# Minibinder variants against a winged helix-turn-helix protein

The binder covers a mostly helical surface of a winged helix-turn-helix domain-containing protein from the Terrabacteria group. Aromatic and small polar side chains sit among lysines and arginines, with further positive charge on the flanking loops.

Target sequence: MAIPDFQAFMYPFLILLKDKKEHSLQEAYSFLAEHFQLTDEEKEERLPSGKQLVYHNRIGWARTYLSKAGLLRIVRRATFVITESGQELINDPSINKLSKNDLLKYKGIQTFLKSKE

Starting binder: QNWYDSLNAAQKAVVDVAMEIVDEAEEELRKASSKKALRKVFEKFADKVVDEADKAAKALDKKSFNSEFRDIVYGYVGDIQDIYIRYEDELQ

Folding the sequences together gives this model.
């Protein structure tokens, strides 16, 4: 009965995009809330500040990491399309979830994270 | 690429404020010296974008505050998240 961690949203986010069409942020919110069967209570839960919805925030972070890893592309504000790398990932039958560690092998996020080491 | 020019005056006012919020967020994120400080800056400015979107939803009619425009405004939280990740990777 808890909202998933942001990493858990990453793989299903790509599943939304698998048709290679453009999808909106609102579509991602709706699809992922349904995918994880979030209750009305969970969909109303807010961060401690009382402003942002928790599940919106976590989906936003999932989008951010997927974009930096090059698995989706932001074609315009709040609108996304899967990349070739993202498509290859979801077509791999051995992969059914993602973590930040899984993303380290992609050039975009490796270059970005490398600046910390 | 002239999506901004296609907005009406009320919509432009909302987007202008959102853009200012992102600019302020980037300035403050650059200055943060710990992950804790960085997180606090993110939460502050992400909350400001959400507040602006909520005010616009109440003030504008549905013709002006439609689903496409809502996505545009909420997309500025994503901009702050992208900036946040750049600076988080520079901290331990």
């Amino acid at each position: 009965m808890a909202i998933p961690d942001f990493q858990a949203f990453m793989y299903p986010f790509l599943i939304l995009l698998k048709d290679k069409k453009e999808h909106s942020l609102q579509e991602a919110y709706s699809f992922l809330a349904e995918h994880f069967q979030l209750t009305d209570e969970e969909k109303e839960e807010r961060l401690p500040s009382g402003k942002q919805l928790v599940y919106h925030n976590r989906i936003g972070w999932a989008r951010t990491y997927l974009s930096k890893a090059g698995l989706l592309r932001i074609v315009r504000r709040a609108t996304f399309v899967i990349t070739e790398s993202g498509q290859e990932l979801i077509n791999d039958p051995s992969i059914n979830k993602l973590s930040k560690n899984d993303l380290l092998k992609y050039k975009g996020i490796q270059t970005f994270l490398k600046s910390k080491e | 690429q002239n999506w901004y020019d296609s907005l009406n005056a009320a919509q432009k006012a909302v987007v202008d404020v959102a853009m200012e919020i992102v600019d302020e967020a980037e300035e403050e994120l650059r200055k943060a010296s710990s992950k804790k400080a960085l997180r606090k800056v993110f939460e502050k400015f992400a909350d400001k974008v959400v507040d602006e979107a909520d005010k616009a939803a109440k003030a504008l009619d549905k013709k002006s505050f439609n689903s496409e425009f809502r996505d545009i405004v909420y997309g500025y939280v994503g901009d702050i998240q992208d900036i946040y990740i750049r600076y988080e990777d520079e901290l331990q």

Every structure and binding effect described here is predicted by computation, not measured at the bench.

The 92-residue binder lays helix 4 across target G60, W61, R63, T64 and Y65, reaching target R77 in one direction and F112 in the other. Binder helix 3 meets the target loop carrying S49 and K51. Each variant is made from the incumbent, the best design so far, and compared with it.

## 1. I72→F, Y84→W and I85→L

With I72→F, Y84→W and I85→L, the variant underperforms the starting design in silico. On helix 4, binder I72 rests against target R77, binder Y84 against target W61, and binder I85 against target W61, T64 and Y65. The variant has no reliable pose, so crowding by the larger rings is only a guess, and no substitution can be singled out.

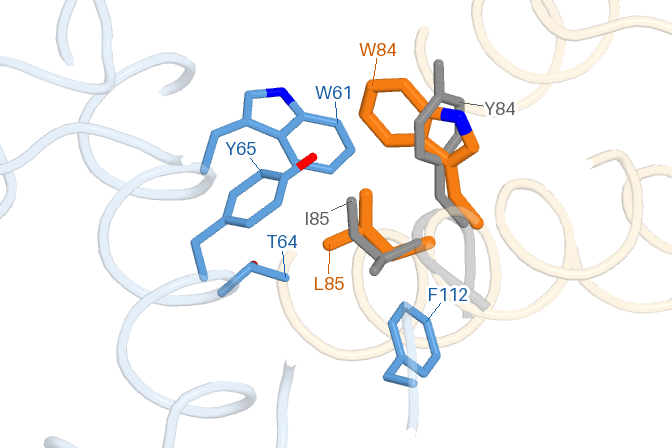
I85→L and Y84→W are overlaid on the earlier pose near target W61, T64, Y65 and F112, with old side chains gray, new ones orange and target residues blue. The close-ups each come from a single predicted structure, whose polar contacts are dashed; some don't hold up in repeat predictions, and the text doesn't count them.

## 2. A46→V and Y76→F

Pairing A46→V with Y76→F underperforms in silico. Binder A46, on helix 3, only grazes target Q52, while binder Y76, on helix 4, lies against target R77 and hydrogen-bonds to it. Losing the tyrosine hydroxyl may matter, but the variant's placement is uncertain and the valine could also be responsible.

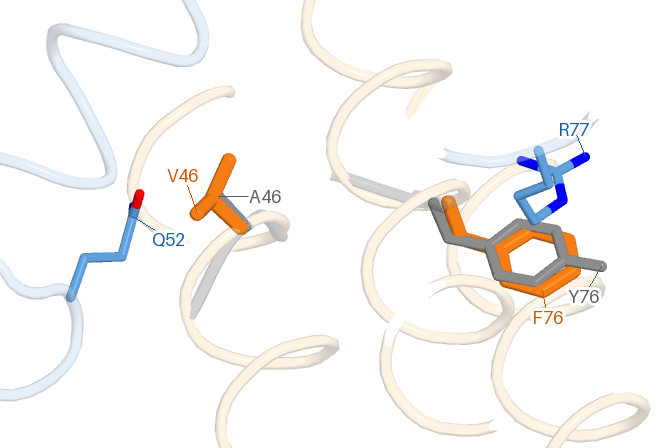
Y76→F and A46→V are overlaid on the earlier pose beside target Q52 and R77.

## 3. D79→L

On its own, D79→L underperforms in silico. Binder D79, on helix 4, forms a salt bridge with target R77. No dependable pose emerges for the variant, but leucine cannot pair with that charge, which is a likely cause.

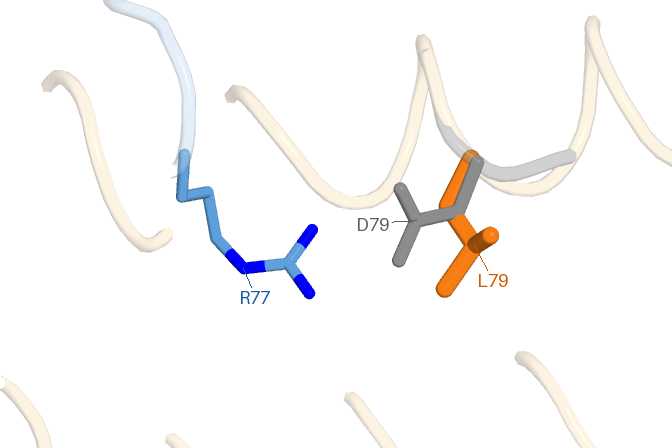
D79→L is overlaid on the earlier pose next to target R77.

## 4. A46→H, R86→M and D89→V

The variant carrying A46→H, R86→M and D89→V underperforms in silico. Binder A46 sits at the fringe of target Q52. Late in helix 4, binder R86 touches target F112 near the like-charged target K68. Binder D89 also touches that ring, and its backbone hydrogen-bonds to target K116. The new contacts cannot be assigned with confidence, leaving the cause open.

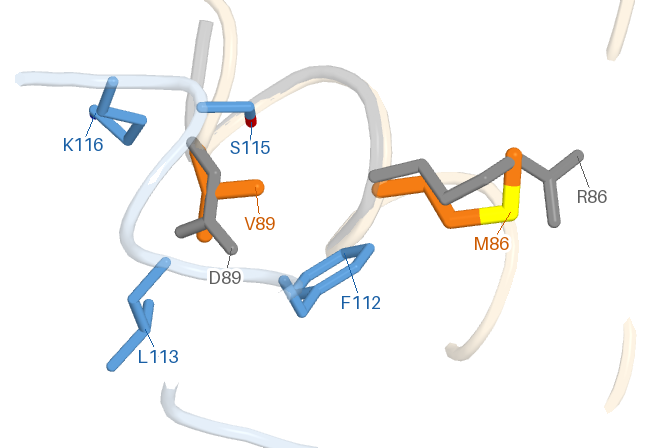
D89→V and R86→M are overlaid on the earlier pose near target F112, L113, S115 and K116.

## 5. Q81→R

Q81→R outperforms the starting design in silico and becomes the incumbent. Binder Q81, on helix 4, lies over target G60, W61 and T64. Arginine keeps this packing and adds a hydrogen bond to target N57, although binder D89 loses contact with target F112. The longer side chain plausibly helps by covering the same surface while reaching a polar partner.

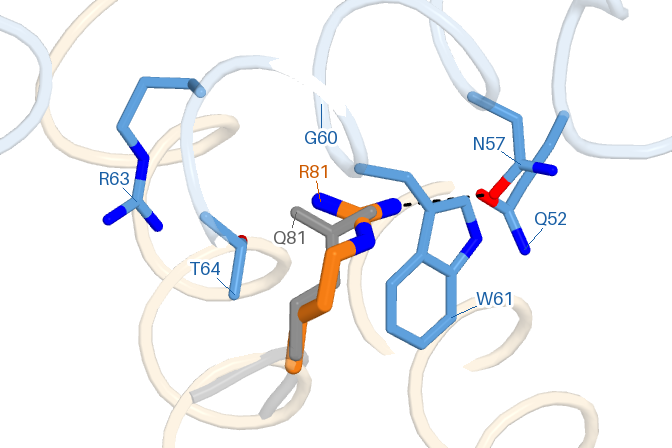
Q81→R is shown with target Q52, N57, G60, W61, R63 and T64.

## 6. D71→Q

D71→Q roughly matches the incumbent in silico and is not kept. Binder D71, on helix 4, touches target Q26 and A78. Glutamine leaves target A78, stays against target Q26, and hydrogen-bonds to that residue's backbone and to target S24. The new bonds bring no clear predicted gain, perhaps because water competes for these groups.

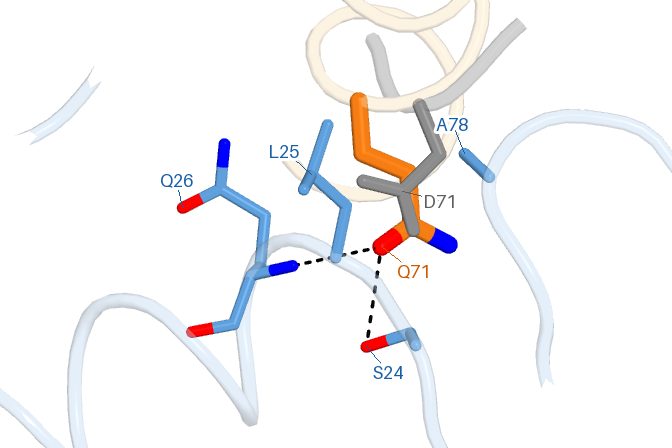
D71→Q is shown with target S24, L25, Q26 and A78.

## 7. W3→E

The W3→E variant underperforms in silico. Binder W3, on helix 1, merely brushes target R77, whereas glutamate packs against target R76 and forms a salt bridge with it. Elsewhere, binder G78 loses its backbone hydrogen bond to target R63, and binder R81 comes off target T64. The peripheral charge pair seems not to repay these central losses.

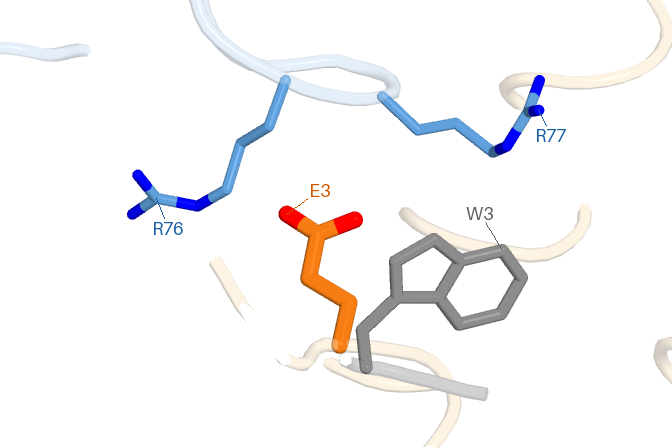
W3→E is shown beside target R76 and R77.

## 8. Y76→D

Y76→D underperforms in silico by a wide margin. Binder Y76 offers target R77 both packing and a hydrogen bond, and the variant cannot be placed reliably. Although aspartate complements arginine in charge, the result suggests that this position needs tyrosine's reach and broad ring.

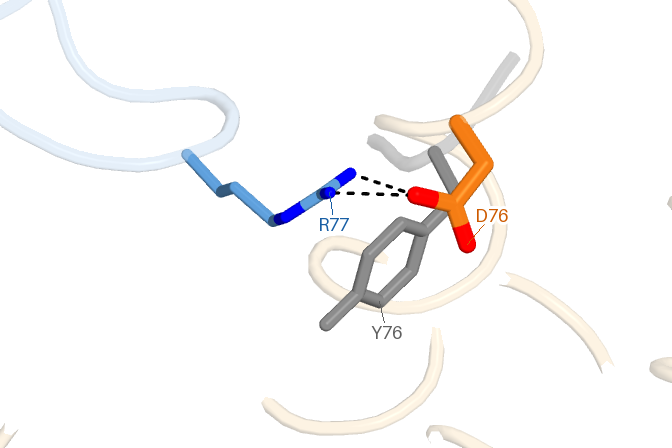
Y76→D is shown beside target R77.

## 9. R81→K and I85→V

Together, R81→K and I85→V run about level with the incumbent in silico, and neither is carried forward. Lysine preserves the hydrogen bond to target N57 and the packing over target G60, W61 and T64. Valine, like isoleucine, touches target W61, T64, Y65 and K68. Around target R77, binder I72 gains packing and binder G75 a backbone hydrogen bond, while binder Y76 loses its hydrogen bond. The conserved chemistry probably explains the tie.

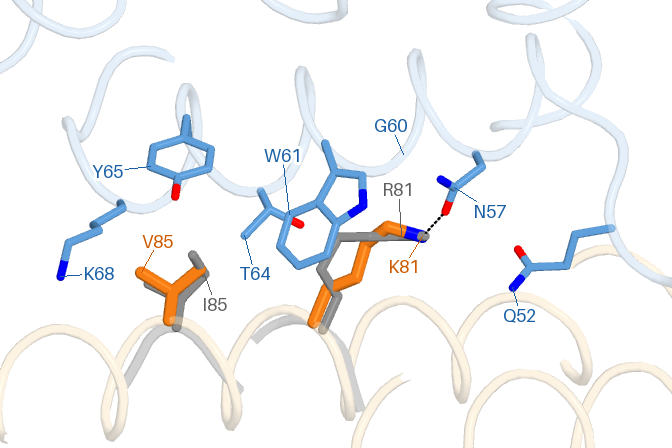
R81→K and I85→V are shown with target Q52, N57, G60, W61, T64, Y65 and K68.

## 10. D82→Y

With D82→Y, the design underperforms in silico. Binder D82, on helix 4, makes a salt bridge with target R63. Tyrosine removes the charge and adds bulk, and either could hurt, though the pose is too uncertain to say which.

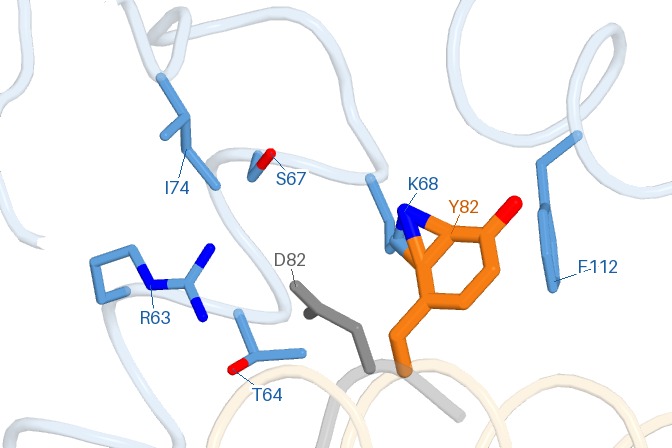
D82→Y is shown with target R63, T64, S67, K68, I74 and F112.

## 11. R86→K

R86→K performs on a par with the incumbent in silico and is set aside. Neither side chain holds a steady contact with the target here, consistent with a neutral exchange of positive residues.

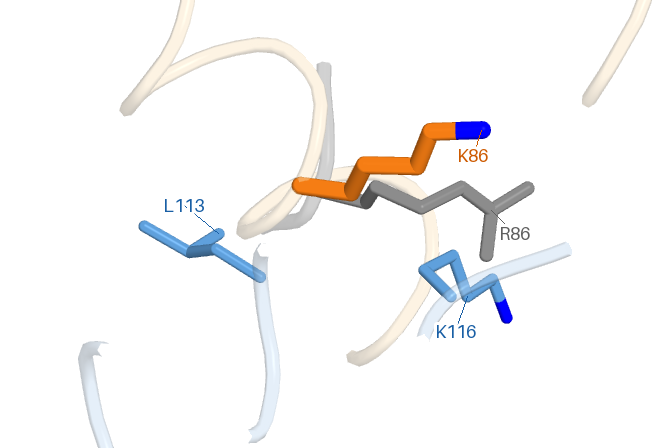
R86→K is shown near target L113 and K116.

## 12. E43→S, D71→Y and I85→W

Combining E43→S, D71→Y and I85→W greatly underperforms in silico. Binder E43, on helix 3, has no lasting target contact, binder D71 touches target Q26 and A78, and binder I85 fits among target W61, T64, Y65 and K68. Tryptophan may be too large for that site, but there is no trustworthy pose and the substitutions cannot be separated.

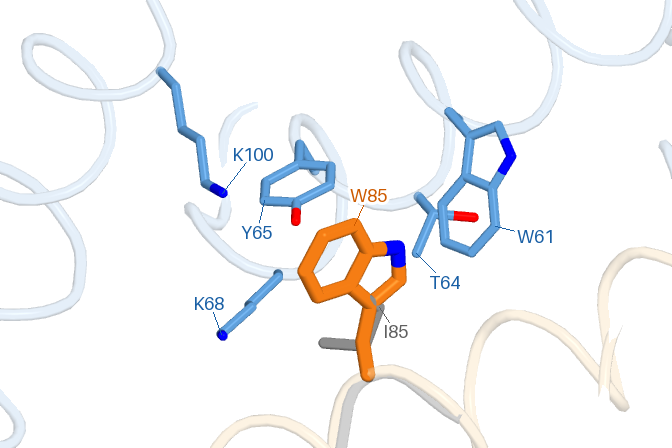
I85→W is overlaid on the earlier pose among target W61, T64, Y65, K68 and K100.

## 13. F42→Y and E90→L

F42→Y with E90→L outperforms in silico by a large margin, and both join R81 in the new incumbent. Binder F42, on helix 3, leans on target W61. Tyrosine retains that contact and adds hydrogen bonds to target Q52 and N57. Binder R81 trades its bond to target N57 for bonds to target T64 and the G60 backbone, coming near the like-charged target R63.

Binder position 90, on helix 4, has no steady target contact before or after. The contacts point to the new hydroxyl as the likelier contributor, but neither substitution is tested alone.

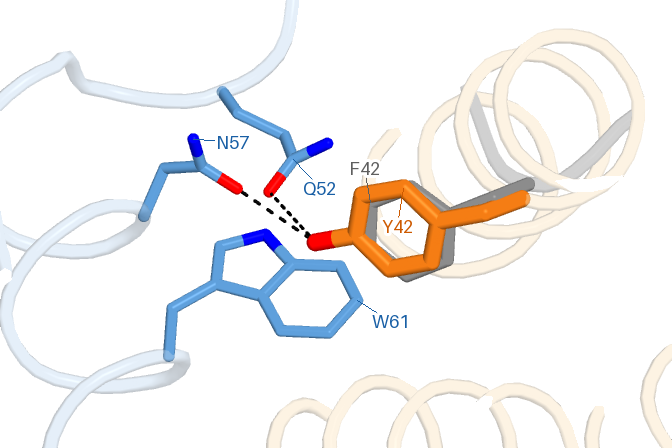
F42→Y is shown with target Q52, N57 and W61.

## 14. R81→Q

The reversion R81→Q underperforms in silico. Glutamine keeps the packing over target G60, W61 and T64 and the hydrogen bond to T64, but lacks the bond to the G60 backbone. Binder G75 gains a backbone hydrogen bond to target R77, evidently without making up the difference. As in variant 5, arginine's reach or charge appears useful.

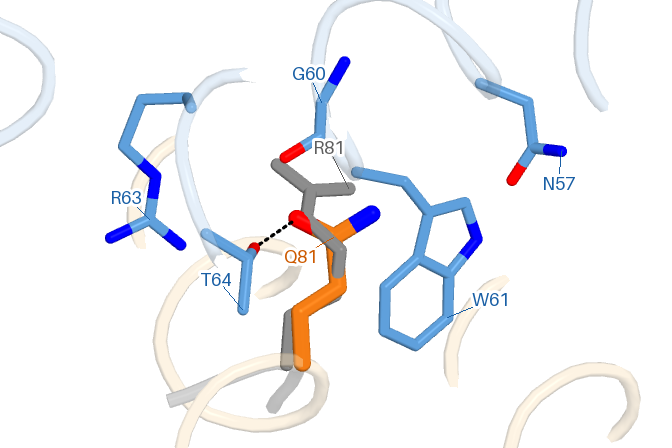
R81→Q is shown with target N57, G60, W61, R63 and T64.

## 15. R81→L and I85→L

The variant with R81→L and I85→L severely underperforms in silico. Binder R81 and I85 jointly cover the target helix from G60 to K68, and no convincing pose is found once they are replaced. Leucine cannot make arginine's side-chain hydrogen bonds, a plausible cause, though the change at binder position 85 may contribute.

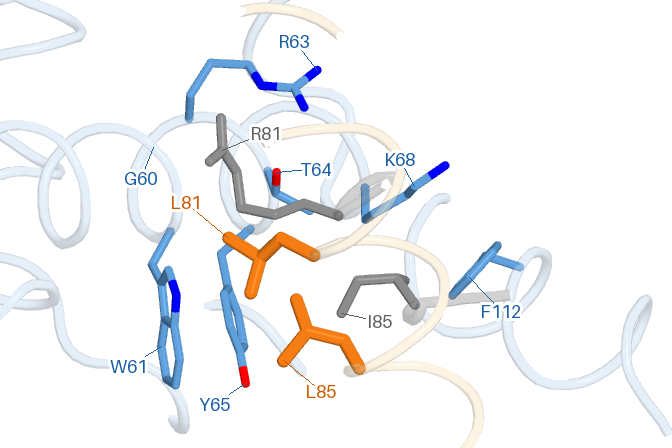
R81→L and I85→L are shown with target G60, W61, R63, T64, Y65, K68 and F112.

## 16. I85→L, R86→K and D89→L

The set I85→L, R86→K and D89→L outperforms in silico and is carried forward. Binder L85 gives up target W61 but keeps target T64, Y65 and K68, and binder K86 now touches target F112. Binder D89 has a salt bridge to target K68 and rests on F112. Its replacement packs against target K68, F112 and L113, with a backbone hydrogen bond to target K116.

Binder W3 gains packing on target R77, and binder G75 a backbone hydrogen bond to it. Binder R81 exchanges its bonds to target G60 and T64 for one to target Q52 and moves away from target R63. Better nonpolar coverage around target F112 may explain the gain, but the credit belongs to the set.

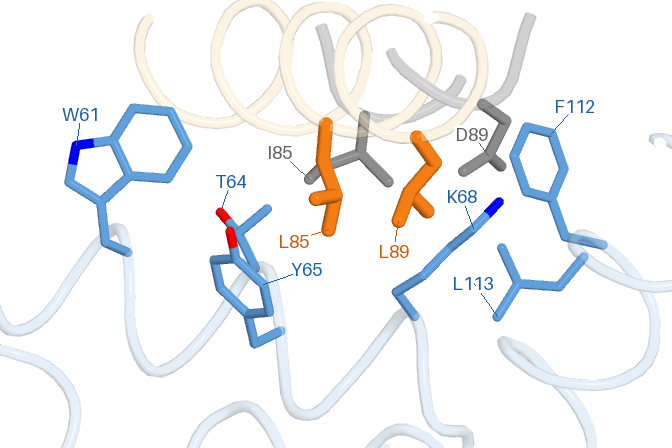
I85→L and D89→L are shown with target W61, T64, Y65, K68, F112 and L113.

## 17. V50→L

V50→L underperforms the incumbent heavily in silico. Binder V50, on helix 3, sits against target K51, and leucine reaches target Q52 as well. Binder R81 loses its hydrogen bond to target Q52, and binder L90 loses the contact with target F112 that it has in the incumbent. The added bulk may intrude on the polar network and shift the binder.

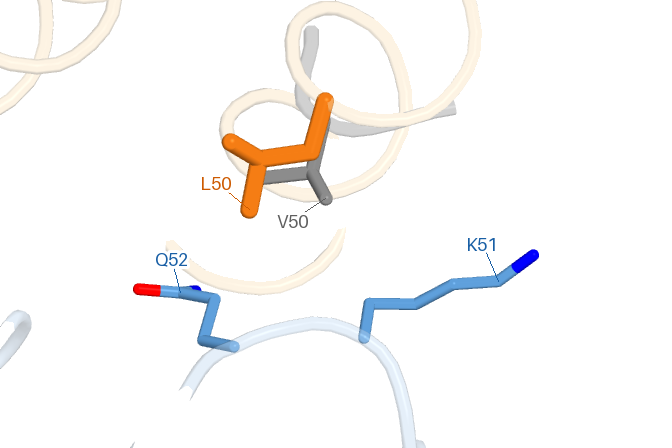
V50→L is shown beside target K51 and Q52.

## The resulting design

Variant 16 is the overall best and far outperforms the starting design in silico, with a confidently predicted interface. It carries F42→Y, Q81→R, I85→L, R86→K, D89→L and E90→L.

Final binder: QNWYDSLNAAQKAVVDVAMEIVDEAEEELRKASSKKALRKVYEKFADKVVDEADKAAKALDKKSFNSEFRDIVYGYVGDIRDIYLKYELLLQ

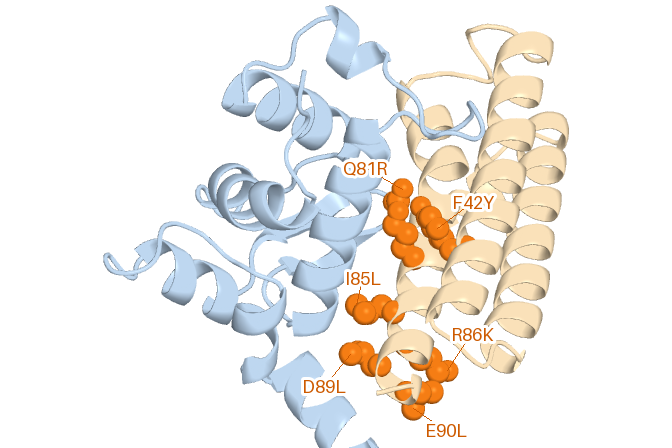
The whole final complex shows the target in pale blue and the binder in pale orange, with side chains that differ from the start as orange spheres.

## What this target wants

At the center, the predictions favor side chains that combine packing with hydrogen bonding. Binder Y42 and R81 both lie on target W61 and reach target Q52 and N57. Arginine is preferred to glutamine at binder position 81, and lysine is comparable when tried alongside V85.

The target's positive residues call for acids in particular places: binder D79 for target R77 and binder D82 for target R63. Binder D51 also pairs with target K51, though it is never varied. Binder position 76 favors tyrosine over an acid, despite facing an arginine. Toward target Y65, K68, F112 and L113, the favored design presents medium-sized aliphatic side chains at binder positions 85, 89 and 90, a preference supported only by combined substitutions.

The predictions argue against removing the acids at binder positions 79 and 82, putting aspartate at 76 or glutamate at 3, and enlarging binder V50 to leucine. With less certainty, they also disfavor leucine at binder position 81 and tryptophan at 85. New contacts at the edge appear to be worth little when they cost the central hydrogen bonds.